# Interface substitutions in a minibinder against a fungal lipase-type domain-containing protein

The binder covered a surface of helices, strands and loops on its target, a fungal lipase-type domain-containing protein. This surface combined a largely nonpolar strand with several acidic and basic side chains.

Target sequence: MIRKGLLLLLPILGLYWNTSYGQHLKAGFAPKEYADMLAICFLNADTPWTKKIPPPEDSKLIYRSKETGLHNRWDLWTYHGNVAVISIRGTVGNKESWMENFHAGMIPAIGSFQLNDSTHFKYRFAKDSNAYVHAGWTLALASMADDIVAKIKDCYRQGIHDFILTGHSQGGAITFLLRSYLEYIDDPAFPKDITIKTYSSAAPKPGNLYYAYDYDFVTRNGWGFRIINARDWVPEAPFSLQTTRDFNSPNPFQYVKKSLRKQSLPVRIVLSYMYGRLDNSSKKASRRMQKVLGKRLYGMVKKTLPQYKMPPFVGSHNYAPAGVPIILAPTADYDTQFPFDGKNIFVHHAYDPYRYLLEADYLK

Starting binder sequence: SIDDLSPKELTRYLNRRMREKFKYMSPADEKELRSLSHLADIGLTRKQILRNYEYLFKKLLAKDGFEDYDSEMFRRFI

Folding the sequences together gives this model.
Amino acid sequence: MIRKGLLLLLPILGLYWNTSYGQHLKAGFAPKEYADMLAICFLNADTPWTKKIPPPEDSKLIYRSKETGLHNRWDLWTYHGNVAVISIRGTVGNKESWMENFHAGMIPAIGSFQLNDSTHFKYRFAKDSNAYVHAGWTLALASMADDIVAKIKDCYRQGIHDFILTGHSQGGAITFLLRSYLEYIDDPAFPKDITIKTYSSAAPKPGNLYYAYDYDFVTRNGWGFRIINARDWVPEAPFSLQTTRDFNSPNPFQYVKKSLRKQSLPVRIVLSYMYGRLDNSSKKASRRMQKVLGKRLYGMVKKTLPQYKMPPFVGSHNYAPAGVPIILAPTADYDTQFPFDGKNIFVHHAYDPYRYLLEADYLK
Amino acid sequence: SIDDLSPKELTRYLNRRMREKFKYMSPADEKELRSLSHLADIGLTRKQILRNYEYLFKKLLAKDGFEDYDSEMFRRFI
């Protein structure tokens, strides 16, 4: 009688102690966890995912959003029973999704803009008013943010306190901004006792250095990672253009005019001309970036989103990477496995190269 | 020899050597270098740490206009 009761308890205790079900997220780069997030990111495609990439064990897709903005979409998964995964889909094969990436004029990390007649997106991605972010990916987040927040609240009410934010490519870039958005959300109903871990996979740079400092502080002690294949060019975009306007104050370049006034008139004229030619070249290039990637791209995006109003573009294009870098270095056989065929510039950006290098260096 | 350094000692050594080599890094590149110092604390192996530092080393050389990178350059540097 007593022996049978004891035997029935042993299987229950074993299941309780040995299951990955109900484990809380831990800080630090977890290679198996990232492998699972990488799979989830690529399962967020429009094509059938059943025959190419198996979904992670103990995971389930429970919600797929409608398309919003410039063909943006996100998925909600349960993972190991007690973790919710928010997977932001990256670029899809249409011009509107690509225009989002090219809409790289910078806007303040604190502000608001009108997405449509019913949506005035108010946001904060950093404490520092000198933080700037990518306009196109901010637009993308604006189109999904209320839906994501509602689903986080739903998960929380169901007892889920652990969340992973993830995305590959464009989705990885938006994932940075999402993490920052949730940190500074001014919503009394948003749960504050949640754990958030972020995997930005193959992600381009989301904003300037001041944004990156804030993001790194928010995700400090191993809660936010940027994973890049060393051969992949996409994480190096957008390219960065620093000008003397991006320097901390005080700096010697802010005093050039005053120093030149101390010179004789002939010397002042010559040195002012020479300095102006050097300084104006970089500032003119920065204005050109703001005009083309901001204002002109706004005009193209507005054709798709007629009620989108021009956000306040800044005269800066000083992009910097955010998050702790995890480099997937090439193996000796990498170039044989993944040769560039002279045409496919995304050969190193795909699932297979990322998975291959992760296996070789992190999953052994 | 660096072969005897712990992962944490290795990041300290490599940060010092990188700052000696690249005295005038941009603030963004300095941030990247500082971020690498945390790799030991988040559980990366010595080999993984070295691969991350080599990536930054190569990128910094390219910014100085050096186009003929060979992995022996990093090995000799360290």
């Amino acid at each position: 009688m007593i022996r049978k009761g004891l035997l029935l308890l042993l299987p229950i205790l074993g299941l309780y102690w040995n299951t990955s079900y109900g484990q809380h997220l831990k800080a630090g780069f977890a290679p198996k966890e990232y492998a699972d997030m990488l799979a989830i990111c690529f399962l967020n495609a429009d094509t059938p995912w059943t025959k190419k990439i198996p979904p992670p064990e103990d995971s389930k897709l429970i919600y797929r959003s409608k398309e919003t903005g410039l063909h943006n979409r996100w998925d909600l998964w349960t993972y190991h029973g007690n973790v919710a995964v928010i997977s932001i889909r990256g670029t899809v094969g249409n011009k509107e999704s690509w225009m989002e990436n090219f809409h790289a004029g910078m806007i303040p990390a604190i502000g608001s803009f009108q997405l449509n007649d019913s949506t005035h997106f108010k946001y904060r991605f950093a404490k520092d008013s000198n933080a700037y972010v990518h306009a196109g990916w901010t637009l993308a987040l604006a189109s999904m943010a209320d839906d994501i927040v509602a689903k986080i609240k739903d998960c929380y009410r169901q007892g889920i306190h652990d969340f992973i934010l993830t995305g590959h490519s464009q989705g990885g870039a938006i994932t940075f901004l999402l993490r920052s958005y949730l940190e500074y959300i001014d919503d009394p109903a948003f749960p504050k006792d949640i754990t958030i871990k972020t995997y930005s996979s193959a992600a381009p740079k989301p904003g300037n250095l001041y944004y990156a400092y804030d993001y790194d502080f928010v995700t400090r002690n191993g809660w936010g990672f940027r994973i890049i294949n060393a051969r992949d060019w996409v994480p190096e975009a957008p390219f960065s253009l620093q000008t003397t306007r991006d320097f901390n104050s005080p700096n010697p370049f802010q005093y050039v005019k005053k120093s030149l006034r101390k010179q004789s008139l002939p010397v002042r004229i010559v040195l002012s001309y020479m300095y102006g030619r050097l300084d104006n070249s970089s500032k003119k290039a920065s204005r050109r970036m703001q005009k083309v990637l901001g204002k002109r791209l706004y005009g193209m995006v507005k054709k798709t989103l007629p009620q989108y109003k021009m956000p306040p573009f800044v005269g800066s294009h000083n992009y910097a990477p955010a998050g702790v870098p995890i480099i997937l270095a090439p193996t000796a056989d990498y170039d044989t496995q993944f040769p560039f065929d002279g045409k496919n510039i995304f050969v190193h950006h795909a699932y297979d190269p990322y998975r291959y290098l992760l296996e070789a260096d992190y999953l052994k | 020899s660096i072969d005897d350094l712990s992962p944490k000692e290795l990041t300290r050594y490599l940060n010092r050597r990188m700052r000696e080599k690249f005295k005038y890094m941009s603030p963004a590149d300095e941030k990247e270098l500082r971020s690498l110092s945390h790799l030991a604390d988040i559980g990366l192996t010595r080999k993984q740490i070295l691969r991350n530092y080599e990536y930054l080393f190569k990128k910094l050389l390219a910014k100085d206009g050096f186009e003929d990178y060979d992995s022996e350059m990093f090995r000799r540097f360290i």

The 78-residue binder used its second and third helices, and the loop between them, to engage the target's Val324–Ile327 strand and its surroundings. All structures and binding outcomes described here were computed, and no experimental measurements stand behind them. Each step modified the working design, meaning the best design up to that point, and was compared with it.

## 1. I42V

For the binder carrying I42V, predicted association with the target was favored over that of the starting design. Both side chains packed against target Phe225 from helix 2, but Val42 also formed a backbone-to-backbone hydrogen bond with target Phe29. Such a bond does not require valine, although the smaller side chain may have seated more easily. The substitution was carried forward.

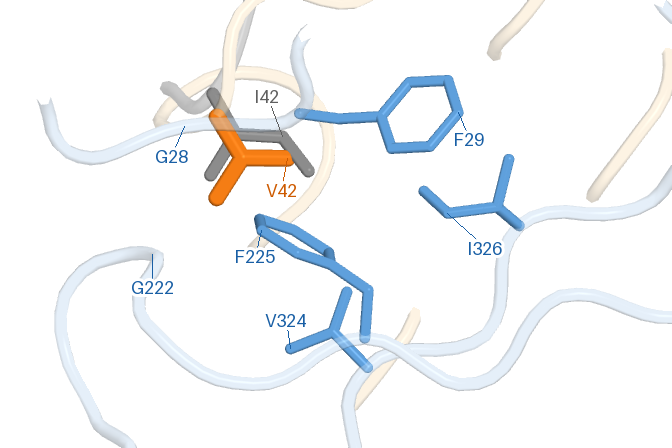
I42V beside target Phe29 and Phe225, with the old side chain in gray, the new one in orange and target residues in blue. In every panel, a dashed line is a polar contact in that particular model; a bond that most other predictions lack is treated as absent in the text.

## 2. A28V and K31H

Per the model, A28V with K31H probably left recognition of the target intact. In helix 2, Val28 rested against target Ala320, which alanine had only grazed. His31 kept contact with target Leu209 and Tyr213, but replaced lysine's salt bridge to Asp216 with a hydrogen bond and gave up contacts with Ala212 and the Pro321 backbone. Gains and losses may have balanced, and the pair was not adopted.

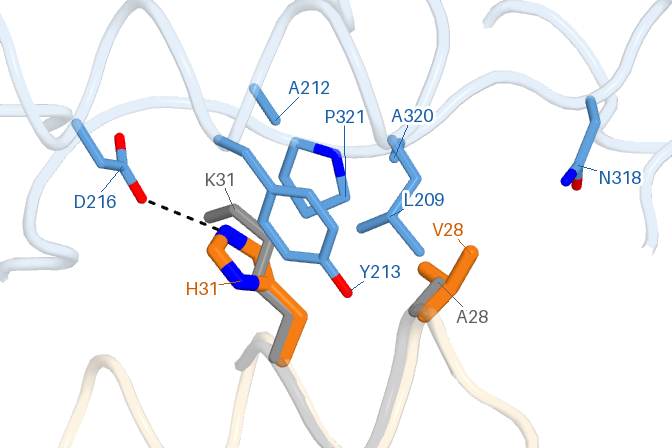
K31H and A28V near target Leu209, Tyr213, Asp216 and Ala320.

## 3. K31H and S35M

The K31H/S35M variant was predicted to bind more strongly than the working design. His31 again traded the salt bridge with target Asp216 for a hydrogen bond, and now also packed against that residue. One helical turn along, Ser35 had contacted only target Pro325, whereas the longer, flexible methionine also reached Asp216 and Val324. Given step 2, this broader packing was the likelier source of the gain, though S35M was not tested alone. Both substitutions were kept.

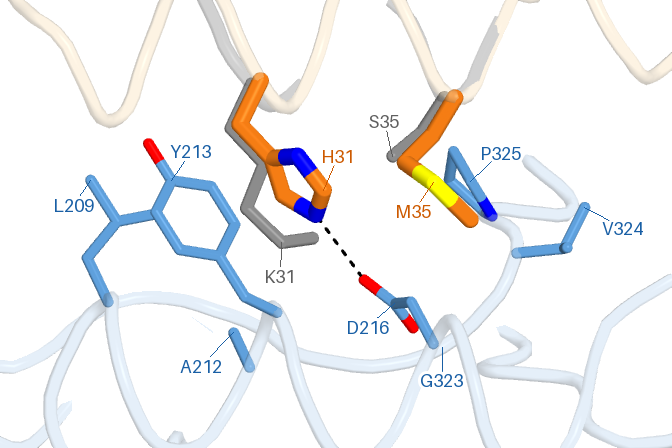
K31H and S35M near target Tyr213, Asp216, Val324 and Pro325.

## 4. E32D and H38Q

With E32D and H38Q, predicted association was strongly disfavored relative to the working design. In helix 2, the shorter Asp32 lost glutamate's salt bridge to target Arg226 and its packing against Pro325. Gln38 merely brushed target Val324, where histidine had made no steady contact. Binder Lys59 also lost its salt bridge to target Glu236. The broken charge pairs may explain the decline, and neither substitution was kept.

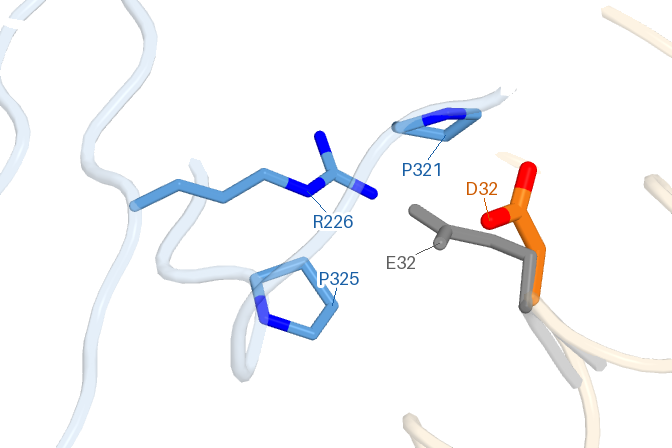
E32D near target Arg226, Pro321 and Pro325.

## 5. E32D, R51K and K59M

Per the model, E32D, R51K and K59M together probably impaired recognition severely. Asp32 held its salt bridge to target Arg226 but no longer packed against Pro325. In helix 3, Lys51 preserved arginine's charge pairing with target Asp361 without the accompanying packing, and neutral Met59 could not replace lysine's salt bridge to Glu236. Any of these losses could have contributed. The working design stood.

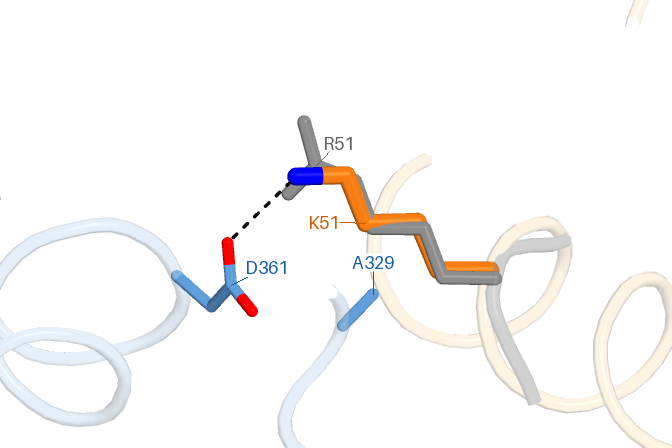
R51K near target Ala329 and Asp361.

## 6. E32D, L36Y and F66V

The E32D/L36Y/F66V variant was computed to bind more strongly than the working design. Leu36 in helix 2 had scarcely reached target Pro325, whereas the larger tyrosine lay against both Pro325 and Ile327. Asp32 retained the salt bridge to target Arg226, binder Leu44 gained contact with target Tyr362, and loop position 66 made no steady contact in either form. Aromatic coverage of the nonpolar strand plausibly helped, although it was not isolated. All three substitutions were carried forward.

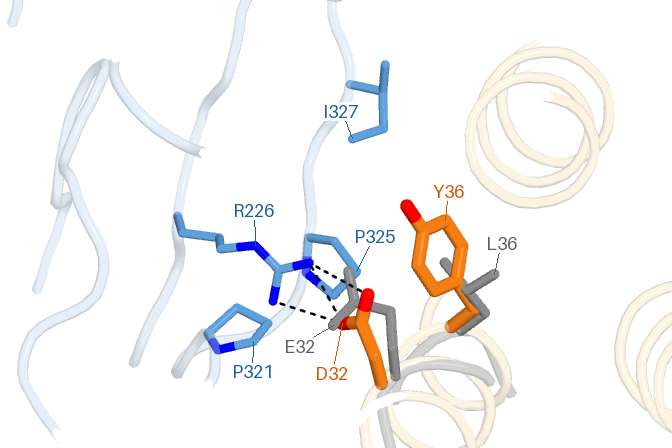
E32D and L36Y near target Arg226, Pro325 and Ile327.

## 7. P27I, A28L and M35K

For the binder carrying P27I, A28L and M35K, modelled association was disfavored relative to the working design. Ile27 and Leu28 added packing between helix 2 and target Leu209. Lys35 gave up methionine's contact with target Val324, but paired with Asp216 and hydrogen-bonded to the Pro321 and Gly323 backbones. Meanwhile, binder His31 lost its hold on Asp216, and Asp32 its salt bridge to Arg226. The new contacts may have displaced more useful ones. The variant was set aside.

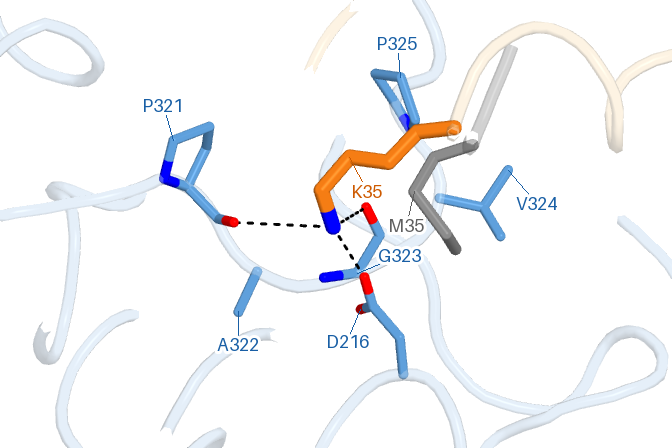
M35K near target Asp216, Pro321, Gly323 and Pro325.

## 8. L44D, Q48R and R51K

Per the model, L44D, Q48R and R51K probably impaired recognition greatly. Previously, Leu44 in the binder loop had nestled against target Phe29, Ile326 and Tyr362, while Gln48 and Arg51 engaged target Asp361 from helix 3. The variant could not be placed reliably on the target, so its contacts were unknown. Putting a carboxylate into a nonpolar site was one plausible cost. None of the substitutions was kept.

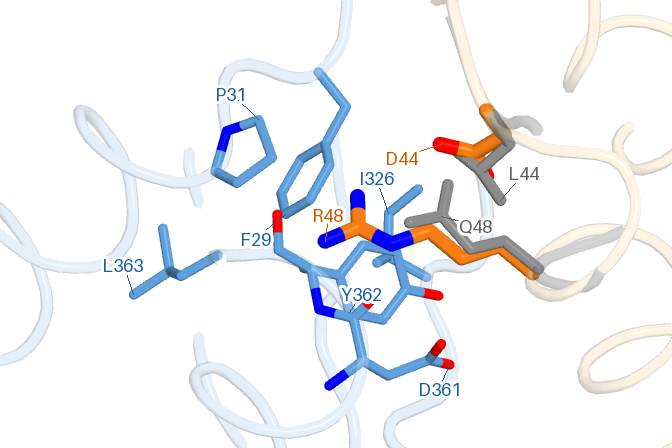
L44D and Q48R overlaid on the earlier design's pose, near target Phe29, Ile326, Asp361 and Tyr362.

## 9. Y36L, L39G and V42I

The Y36L/L39G/V42I variant was predicted to bind far less strongly than the working design. Leu36 lost tyrosine's contact with target Ile327, and Gly39 removed light contacts along the same strand while possibly loosening helix 2. Ile42 kept the backbone hydrogen bond to target Phe29 but no longer packed against target Gly28. Binder Leu44 also parted from Phe29 and Tyr362, suggesting a broad loss of nonpolar fit. The working design was unchanged.

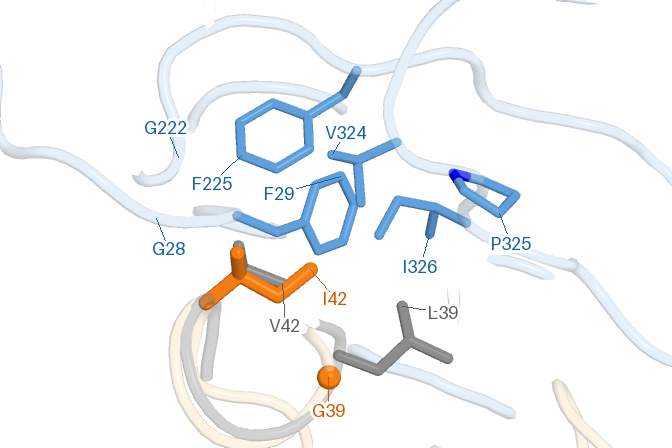
V42I and L39G near target Phe29, Phe225, Val324 and Ile326.

## 10. M35K, V42S and K58D

With M35K, V42S and K58D, computed association was strongly disfavored relative to the working design. Lys35 paired with target Asp216 but lost methionine's packing against Val324 and Pro325, and lay near the like-charged Arg226. Ser42 kept the backbone hydrogen bond but lost contact with target Gly28. In helix 3, Asp58 removed a positive charge near target Arg231 without forming a steady contact. Reduced packing and new repulsion may have outweighed that relief, and the variant was dropped.

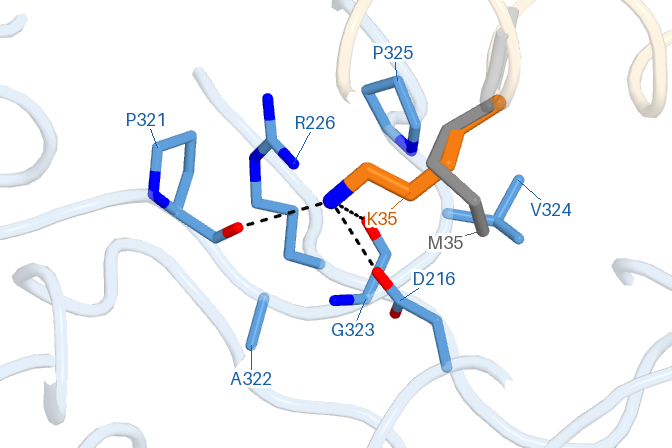
M35K near target Asp216, Arg226 and Gly323.

## 11. A28E and Y36L

Per the model, A28E with Y36L probably impaired recognition substantially. Glu28 made firmer contact with target Leu209 than alanine had, but Leu36 lost Ile327 and only skimmed Pro325. Binder Asn52 also lost a hydrogen bond to target Tyr362, and Lys59 its salt bridge to Glu236. As in step 9, the result suggested a role for the tyrosine ring without isolating it. Neither substitution was retained.

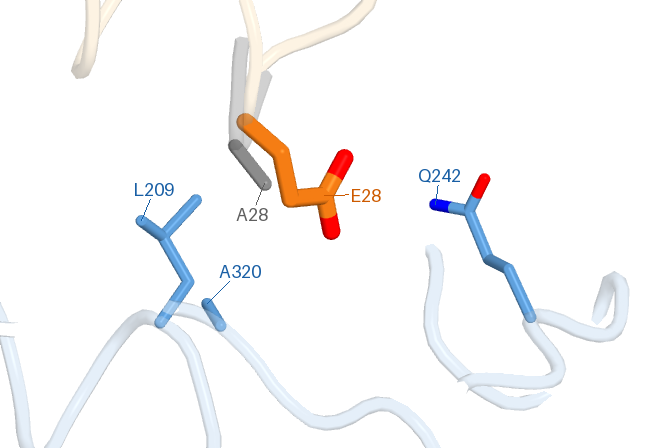
A28E near target Leu209, Gln242 and Ala320.

## 12. N52V

The N52V variant was predicted to bind far less strongly than the working design. From helix 3, Asn52 had hydrogen-bonded to target Tyr362 and the Ile327 backbone. Valine still packed against Ile327 but, lacking an amide, made neither bond. Binder Tyr36, Leu44 and Lys59 also lost contacts with Ile327, Ile326 and Glu236, respectively, suggesting that asparagine helped align the wider interface. Asn52 was retained.

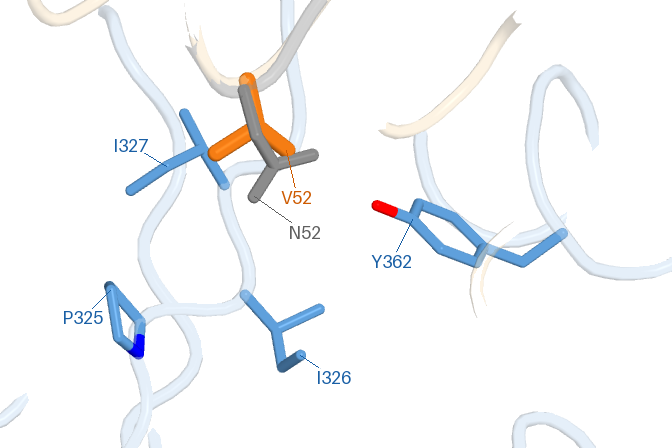
N52V near target Ile326, Ile327 and Tyr362.

## 13. D4G, N15T and D64E

For the binder carrying D4G, N15T and D64E, predicted association was on par with the working design. These positions, in an early loop, helix 1 and helix 3, respectively, made no steady target contact before or after substitution. The changes were not adopted.

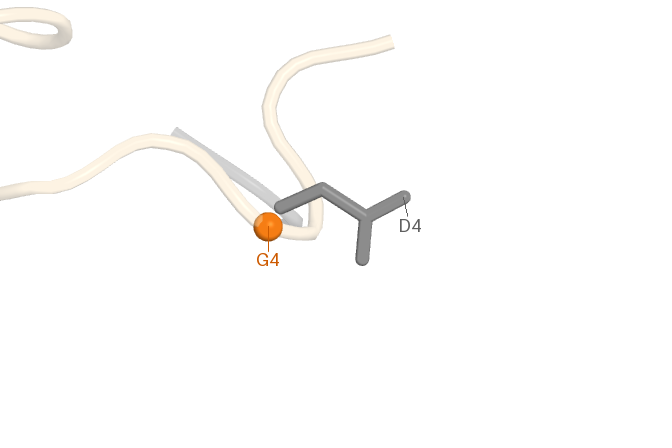
D4G, with no target residue close enough to be drawn.

## 14. P27M

Per the model, P27M probably left recognition intact. Methionine in helix 2 packed against target Leu209, which proline had touched only lightly. The contacts did not explain why this brought no gain, and Pro27 stayed.

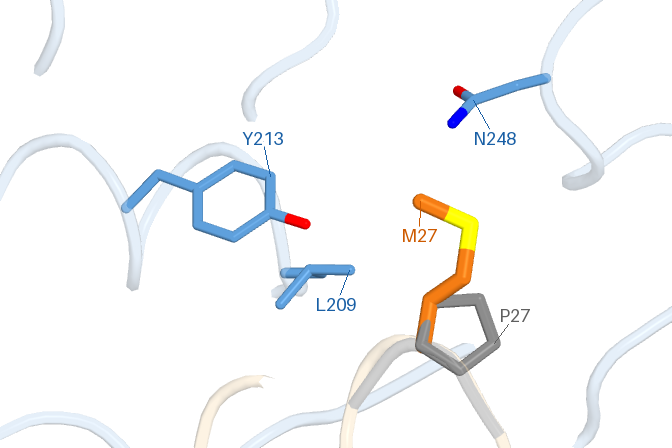
P27M near target Leu209, Tyr213 and Asn248.

## 15. L61E

The L61E variant was predicted to bind about as strongly as the working design. Neither residue steadily contacted the target from this helix 3 position, which probably explains why the charge was tolerated. The substitution was not kept.

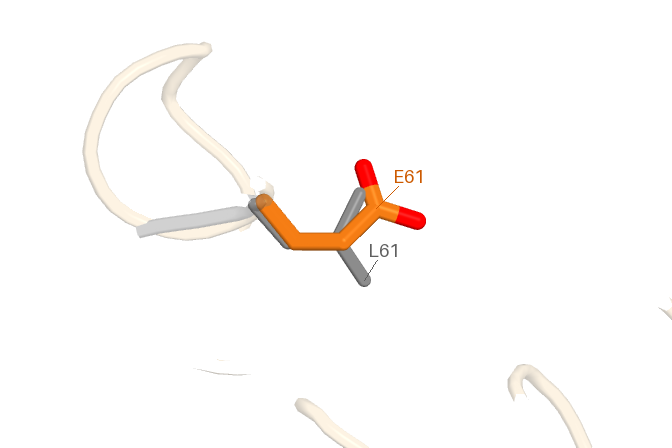
L61E, with no target residue within drawing range.

## Final design and target preferences

The best design overall arose in step 6 and carried K31H, E32D, S35M, L36Y, I42V and F66V. Its predicted binding was far better than that of the starting design, and its interface was modelled with confidence.

Final binder sequence: SIDDLSPKELTRYLNRRMREKFKYMSPADEHDLRMYSHLADVGLTRKQILRNYEYLFKKLLAKDGVEDYDSEMFRRFI

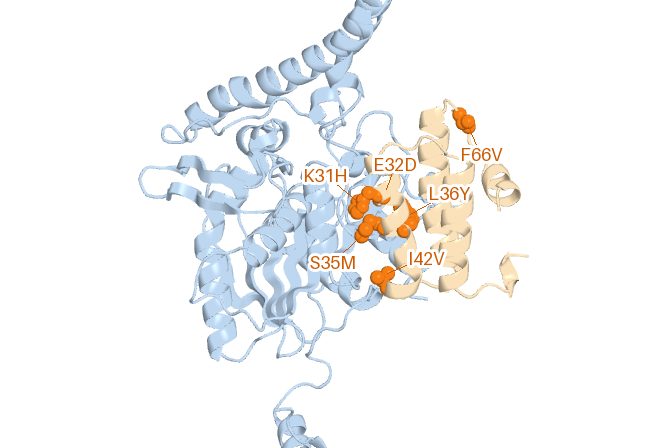
The final complex, with the target in pale blue, the binder in pale orange and side chains that differ from the start as orange spheres.

The predictions favored nonpolar coverage of the target's Val324–Ile327 strand and its neighbors, with methionine at binder position 35, tyrosine at 36, a compact valine at 42 and leucine at 44. They also favored a hydrogen-bonding amide at 52. Of these preferences, only those at 42 and 52 rested on single substitutions.

Around this core, the favored design paired binder His31 with target Asp216, an acid at 32 with Arg226, Gln48 and Arg51 with Asp361, and Lys59 with Glu236. The predictions argued against valine at 52 and against combinations that put lysine at 35 or aspartate at 44, shrank the side chains at 36 or 39, or broke the Lys59 salt bridge. Extra packing near target Leu209 and changes away from the interface offered no evident predicted benefit.